The target was a bacterial protein of the MoaD/ThiS family, whose members are small sulfur carriers with a ubiquitin-like fold. Its site was a stretch of strands and neighboring loops, offering both nonpolar and charged side chains.

Here is the target: MVKIKLYGRAKELVGKEELNLKIEGQITLEELTKRIAKDWGKISSREAQTILINGRNCIFMEGLQTQIKDSDLVEILPIISGG

And here is the starting design, a 94-residue minibinder: SKKKDKSFLKLAKKIEKAMKKADSDKELKKAVKKLAKKKGVPLNSDEEVRITVVFIKSVYKDIKDASEKKKIKILNKQQENNKNLMILLMQLFV

Structure prediction before any mutation:
């Protein structure tokens, strides 16, 4: 199971603090974000998101093309104006 | 620039010190709240403090084993890609 932790506006949009997603093999981070909310693409294009893969910022990996495997922890941090 | 590089290295040292002092996420959260108040940084909710703590820990994970040159490179890339969170960290620690 991929564990997804949601903070701020991401948490408000999805209505949950934590999700678990069963995946087969690997999917891209981009595909993962589409699975958690149908409107995710519209919202992420308006506000910068910081996404951590096992505590590491995806900008030091392949960004949205980073492959996510089963047992990964994904943390989605919105900008701090989410109050 | 050399001024920007010095600020990044100061940020790195302050983050490392904070992570070494805090024995838990709760202690780090408390330290962040105290520092925000001291610096006049408006962290207005517990959620904003939680986000800040998670980001500090992520930055620490990236820099803790890096040379000074690599720390500057890492922090520069963070600034380019996560500007608002990096501005917040600079306000808190620098």
């Amino acid at each position: 199971m991929v564990k997804i932790k949601l903070y701020g506006r991401a948490k408000e949009l999805v209505g949950k603090e934590e999700l678990n997603l069963k995946i087969e093999g690997q999917i891209t981070l981009e595909e993962l974000t589409k699975r958690i909310a149908k409107d995710w693409g519209k919202i992420s294009s308006r506000e910068a998101q910081t996404i951590l893969i096992n505590g590491r910022n995806c900008i030091f990996m392949e960004g949205l093309q980073t492959q996510i495997k089963d047992s990964d922890l994904v943390e989605i941090l919105p900008i701090i104006s989410g109050g | 620039s050399k001024k920007k590089d010095k600020s990044f290295l100061k940020l790195a040292k302050k983050i490392e010190k904070a992570m070494k002092k805090a024995d838990s996420d709760k202690e780090l959260k408390k330290a962040v709240k105290k520092l925000a108040k001291k610096k006049g940084v408006p962290l207005n909710s517990d959620e904003e403090v939680r986000i800040t703590v998670v980001f500090i820990k992520s930055v620490y994970k990236d820099i803790k084993d890096a040379s000074e040159k690599k720390k500057i490179k890492i922090l520069n890339k963070q600034q380019e890609n996560n500007k608002n969170l990096m501005i917040l960290l600079m306000q808190l620690f620098v």

The binder faced the site with its third, fourth and fifth helices. Every structure here came from a model, and every binding effect was predicted by evaluating those modelled interfaces, with nothing measured. All mutations were in the binder, and each mutant was built on the running best and compared with it.

We began with N81H, in helix 4, where the asparagine rested against target I59. The predicted verdict on binding: improved, so this became the running best. The histidine lay against the same isoleucine. Its ring may have covered that side chain better, but the contacts alone did not explain the gain.

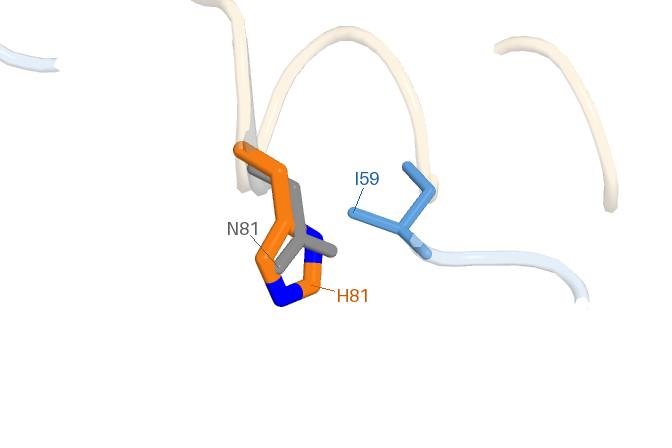
N81H beside target I59, with the old side chain gray, the new one orange and target residues blue. Dashes in these pictures mark polar contacts in a single prediction; a bond that most other predictions lack is treated as absent in the text.

Let's talk about E47P+D62N, both in helix 3. Binder E47 had a salt bridge to target K11 and a hydrogen bond to the G8 backbone, while D62 paired with target R56 and touched F60. The mutations were predicted to hurt binding badly, and were dropped. No reliable pose emerged. Removing both acids probably cost both salt bridges, and proline may also have disturbed the helix.

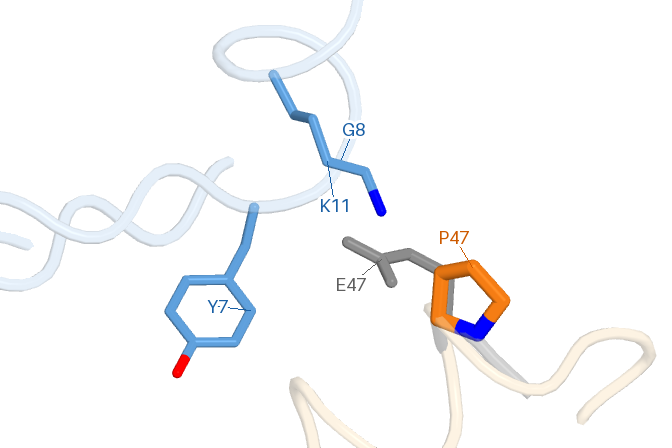
E47P in an overlay of the two designs, with target Y7, G8 and K11.

Next came D62E+L85F, changing the partner of target R56 and a helix 5 leucine that touched target I80. This sequence was predicted to bind more tightly and became the running best. E62 kept the salt bridge and the F60 contact, while F85 reached target L77 as well as I80. Elsewhere, binder N82 gained a hydrogen bond to target N57, and S58 lost one to G55. Either the longer acid or the broader ring could have helped.

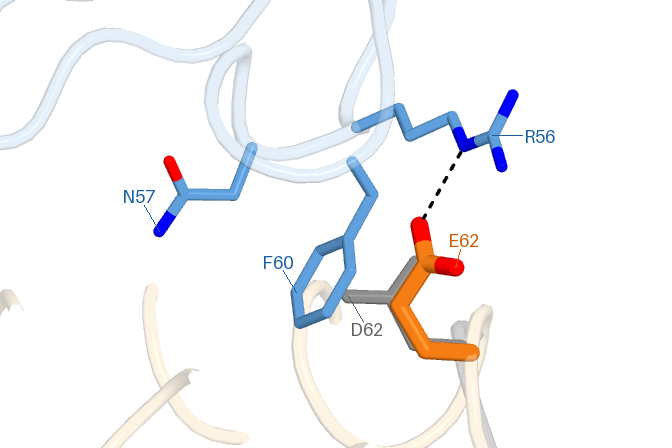
D62E with target R56, N57 and F60.

In I51L+E62I+K77M, the isoleucine had sat on target Y7 and P78, and the glutamate had paired with R56. The helix 4 lysine had lain across target I59 and F60, hydrogen-bonding to the I59 backbone. The trio was expected to lower affinity sharply and was discarded. It gave no trustworthy pose, perhaps because nonpolar replacements could supply neither the salt bridge nor the hydrogen bond.

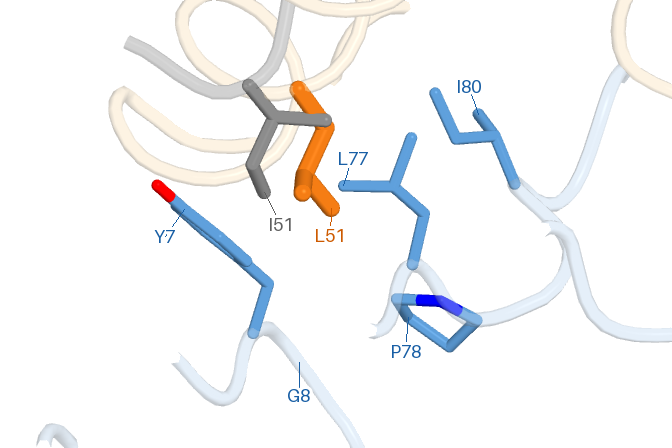
I51L with target Y7, G8, L77, P78 and I80.

K61L+F85V replaced a helix 3 lysine that touched target R56 and hydrogen-bonded to the N54 backbone, plus the ring on target L77 and I80. The computed verdict: steady, and the running best stayed. L61 lay against target G55 and R56, while V85 made no lasting contact. Binder F55 now reached target I80, which may have compensated.

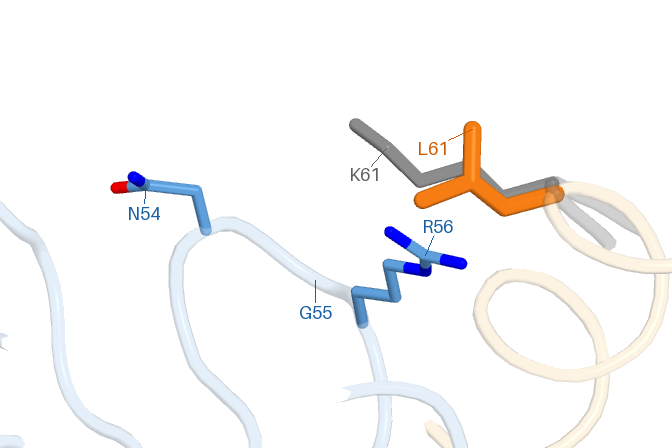
K61L with target N54, G55 and R56.

Consider I51M+S58T+N82D. Binder I51 touched target Y7 and P78, S58 in helix 3 touched L52, and the loop residue N82 hydrogen-bonded to T50 and N57. The model showed no real change in binding, so these were not kept. M51 additionally reached target G8 and I80, T58 added hydrogen bonds to the G55 and N57 backbone, and D82 preserved the asparagine's bonds. Extra contacts did not guarantee a better design.

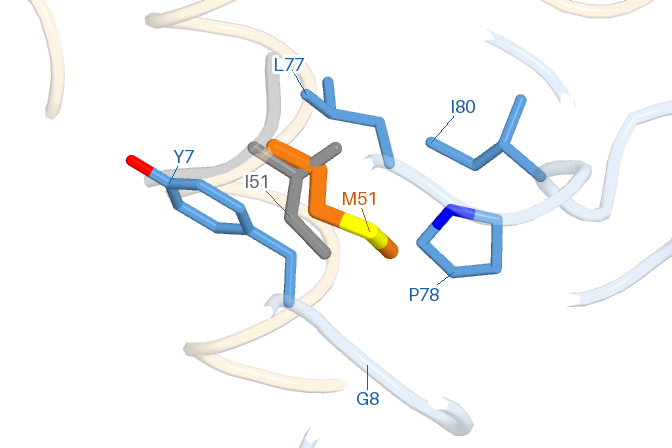
I51M with target Y7, G8, L77, P78 and I80.

V54L lengthened a helix 3 valine that rested on target Y7 and L77. The sequence was predicted to bind about as tightly and was set aside. Leucine kept both contacts and added target E75, but hydrogen bonds shifted elsewhere, with losses at binder K61 and N82 and a gain at H81. These changes may have cancelled out.

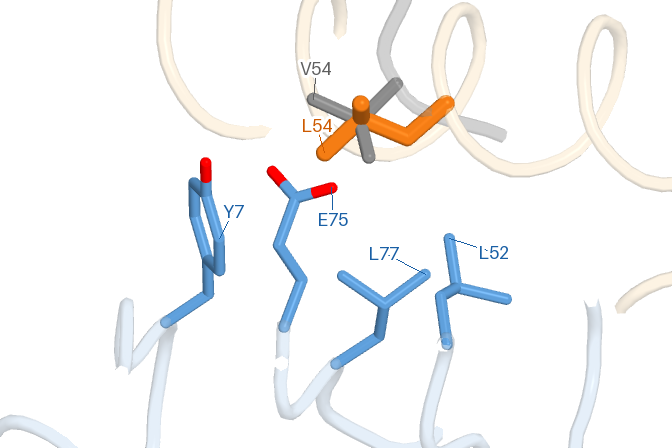
V54L with target Y7, L52, E75 and L77.

I51V shortened the side chain on target Y7 and P78. It was expected to leave affinity intact, and the running best stood. Valine still reached both residues, suggesting that the extra carbon of isoleucine was dispensable.

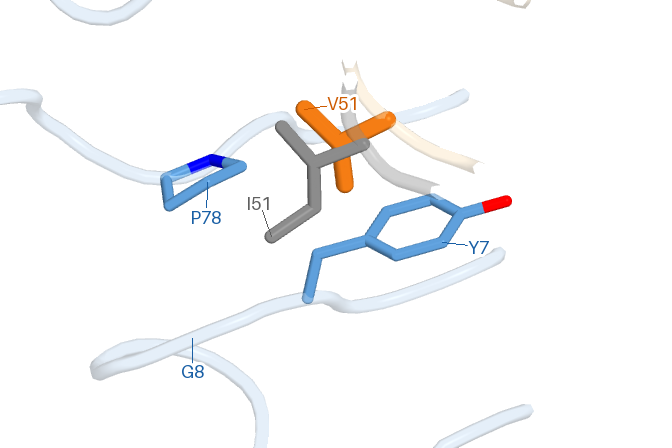
I51V with target Y7, G8 and P78.

With E62F+N84F+F85K, we changed the acid facing target R56, a helix 5 asparagine bonded to the target I80 backbone, and the ring on L77 and I80. The predicted verdict: greatly worsened, so none was retained. The model found no convincing pose. Losing the salt bridge and putting lysine against a nonpolar patch were both plausible causes, as was the added bulk at 84.

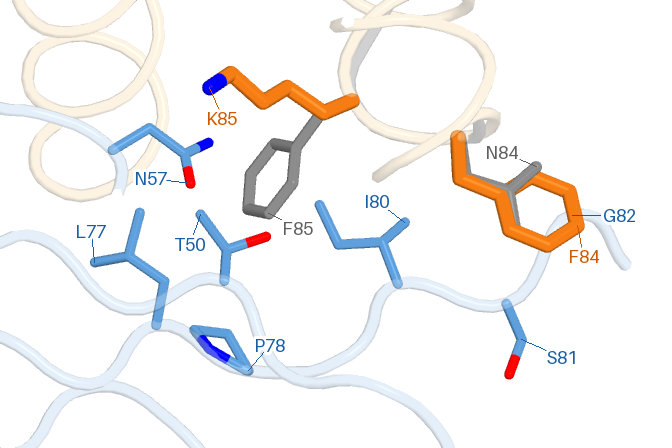
N84F+F85K in an overlay of the two designs, with target T50, N57, L77, P78 and I80 through G82.

Now take E48M+I51V+N84G. Binder E48, in helix 3, had no stable contact in the running best, I51 sat on target Y7 and P78, and N84 bonded to the I80 backbone. The combination was predicted to help binding and became the running best. M48 settled against target I80, V51 added L77, and G84 only grazed the target's tail. Since I51V alone had been neutral, the gain may have come from a nonpolar partner for I80, from less bulk at 84, or from the combination.

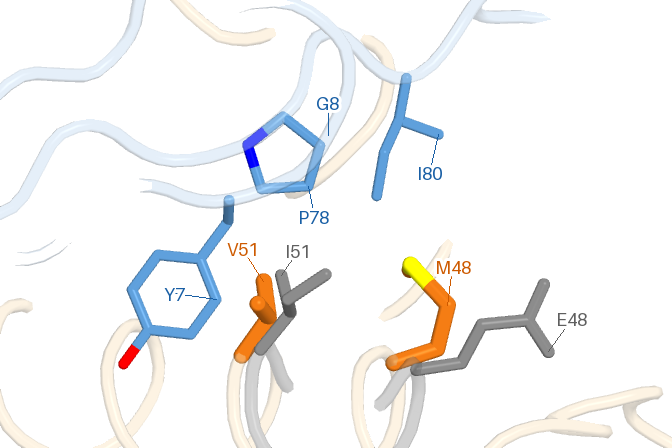
I51V+E48M with target Y7, G8, P78 and I80.

Then came V54L+Q78T+F85L. By now V54 only brushed the target, Q78 in helix 4 touched target F60, and F85 covered T50, L77, P78 and I80. This sequence was predicted to bind more tightly and took over as the running best. L54 reached target Y7 and E75, T78 scarcely met the target, and the restored L85 kept all the ring's partners except P78. Leucine at 54, neutral earlier, perhaps mattered more once valine had lost its contacts, though no mutant isolated that.

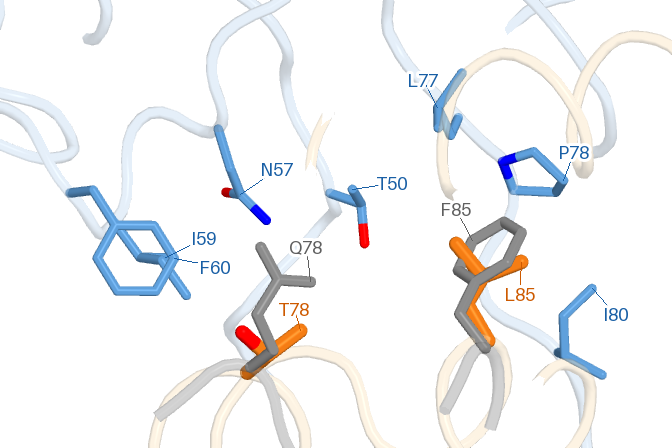
F85L+Q78T with target T50, N57, I59, F60, L77, P78 and I80.

R50N+L54R altered two helix 3 residues lying on target Y7. The arginine also sat near the like charge of target K5, and the leucine touched E75. The pair was expected to leave affinity about the same and was not adopted. N50 fell out of contact, and R54 formed a salt bridge with target E75. That bridge and the relieved repulsion may have offset the lost packing on Y7.

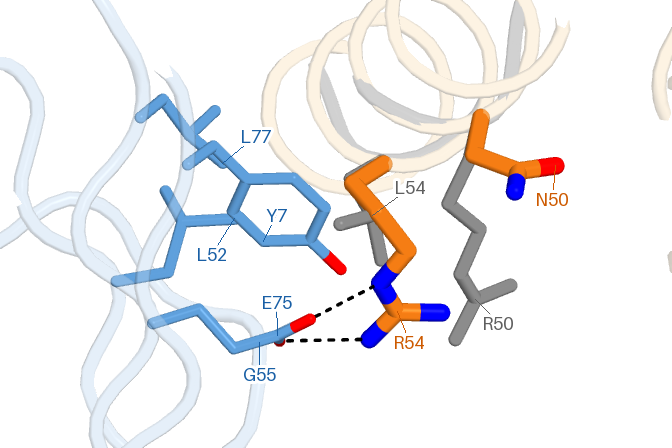
L54R+R50N with target Y7, L52, G55, E75 and L77.

M48I+H81F swapped the residues on target I80 and I59, respectively. The modelled verdict: steady, leaving the running best in place. I48 still touched I80, while F81 kept I59 and added packing and a backbone hydrogen bond with target A48. Both positions apparently accepted more than one shape.

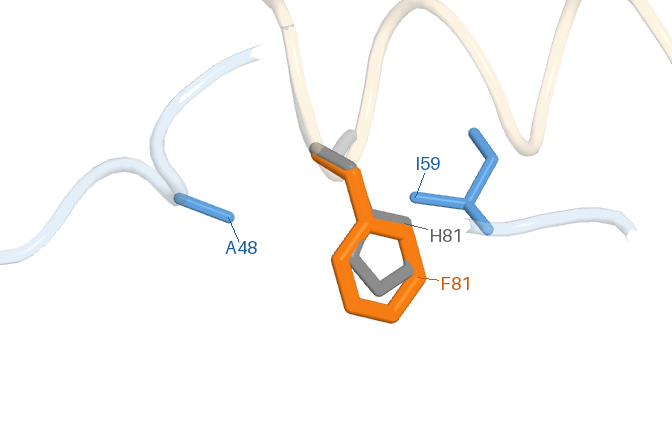
H81F with target A48 and I59.

Let's look at I74K, in helix 4, where isoleucine leaned on target F60. It made little predicted difference to binding and was left behind. Lysine also lay against F60, presumably using the nonpolar stretch of its side chain.

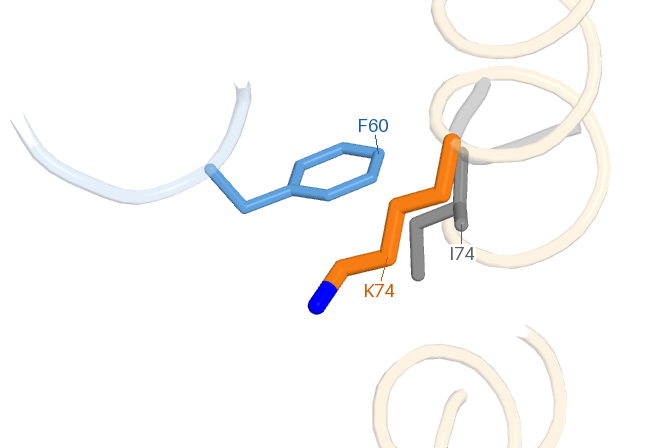
I74K with target F60.

In K61T+L85W, the lysine had touched target G55 and R56, and the leucine T50, L77 and I80. The sequence was predicted to bind with much the same tightness, so the running best held. T61 lost contact, while W85 kept the leucine's partners, added target P78, and hydrogen-bonded to T50 and the P78 backbone. A gain at one position may have masked a loss at the other.

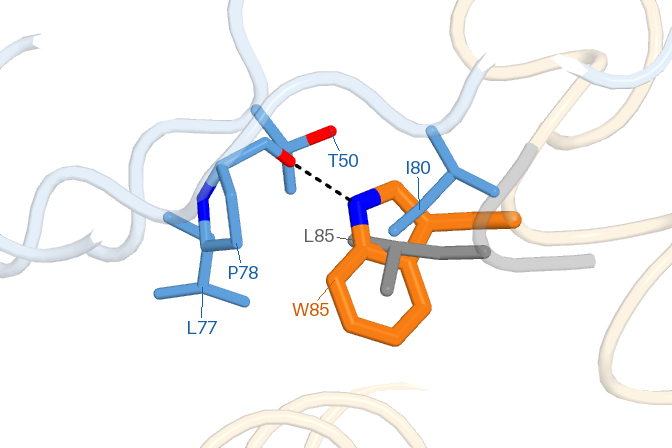
L85W with target T50, L77, P78 and I80.

F55P replaced a ring in the middle of helix 3 that lay on target T50 and L77. It was expected to lower affinity and was rejected. Proline touched L77 and I80 but not T50, and binder M48, V51 and L54 each lost a nonpolar contact, although some new contacts formed elsewhere. Proline probably distorted the helix as well as removing the ring.

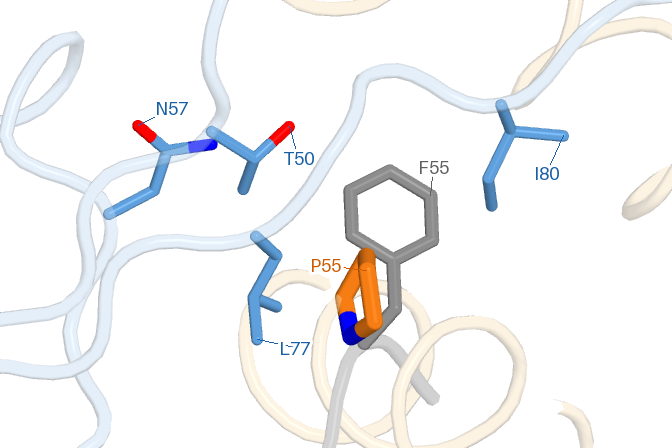
F55P with target T50, N57, L77 and I80.

E68D+H81K+K83R changed the histidine on target I59 and two residues without stable contacts, in helices 4 and 5. The predicted verdict: steady, and nothing was carried forward. D68 stayed clear of the target, K81 kept I59 and made a backbone hydrogen bond with target A48, and R83 made one to the target's E47. Lysine seemed able to cover I59 much as the rings had.

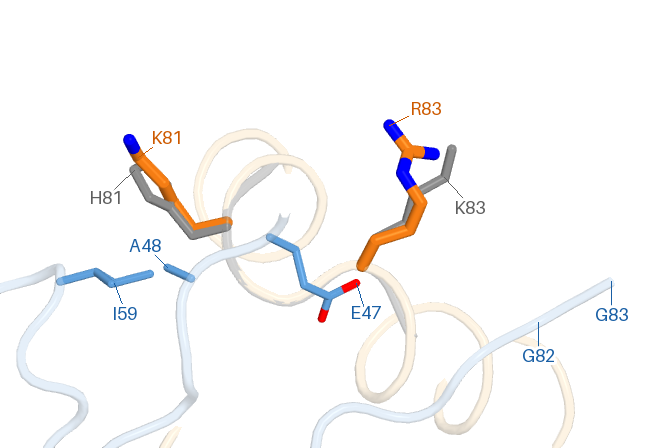
H81K+K83R with target E47, A48, I59, G82 and G83.

Let's turn to L54E+E62D+N82R. Binder L54 touched target Y7 and E75, E62 paired with R56 and touched F60, and N82 hydrogen-bonded to T50, N57 and the A48 backbone. These mutations were predicted to hurt binding severely and were dropped. The binder took a different pose, with E54 and D62 out of contact and R82 bonded to target Y7, near the like charge of K5. Aspartate had served at 62 before, so the likelier culprits were an acid beside target E75 and a bulky arginine in the asparagine's place.

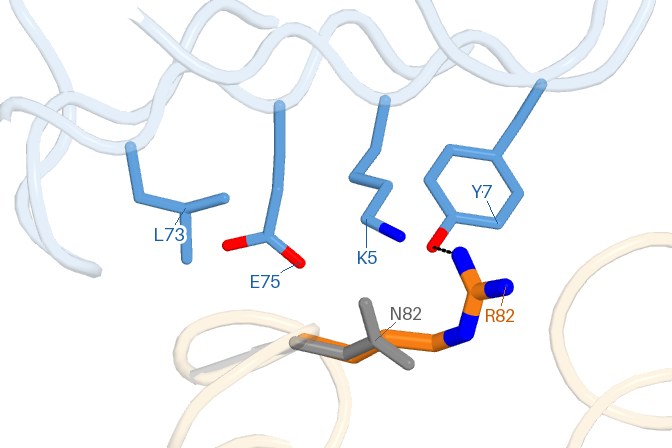
N82R in an overlay of the two designs, with target K5, Y7, L73 and E75.

The best design overall was therefore the one reached with V54L+Q78T+F85L. Relative to the start it carried E48M+I51V+V54L+D62E+Q78T+N81H+N84G, and it was predicted to bind far better, with a confidently modelled interface.

Its sequence was: SKKKDKSFLKLAKKIEKAMKKADSDKELKKAVKKLAKKKGVPLNSDEMVRVTVLFIKSVYKEIKDASEKKKIKILNKTQEHNKGLMILLMQLFV

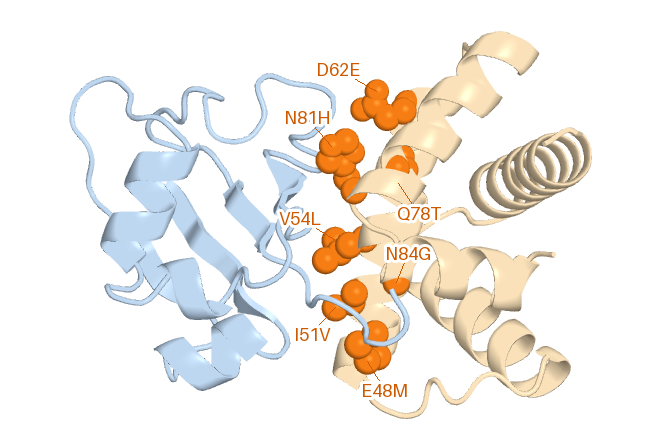
The whole final complex, with the target pale blue, the binder pale orange and side chains that differ from the start as orange spheres.

So what did this target want? The predictions favored nonpolar coverage of target Y7, L77, P78 and I80, supplied by binder M48, V51, L54, F55 and L85. Exact size mattered little at 48, 51 and 85, and arginine was tolerated at 54, where it could pair with target E75. On target I59 and F60, binder positions 74, 77 and 81 supplied further packing, with histidine favored over asparagine at 81 and phenylalanine or lysine also accepted there.

Around that packing, the predictions favored acids at binder 47 and 62, facing target K11 and R56, a lysine at 77 bonded to the I59 backbone, and a compact hydrogen-bonding residue at 82 for T50 and N57. Every mutant that removed one of these fared far worse, although each carried several mutations, so the individual blame remained uncertain. The predictions argued most directly against proline at 55, and more tentatively against an acid at 54 or a lysine at 85.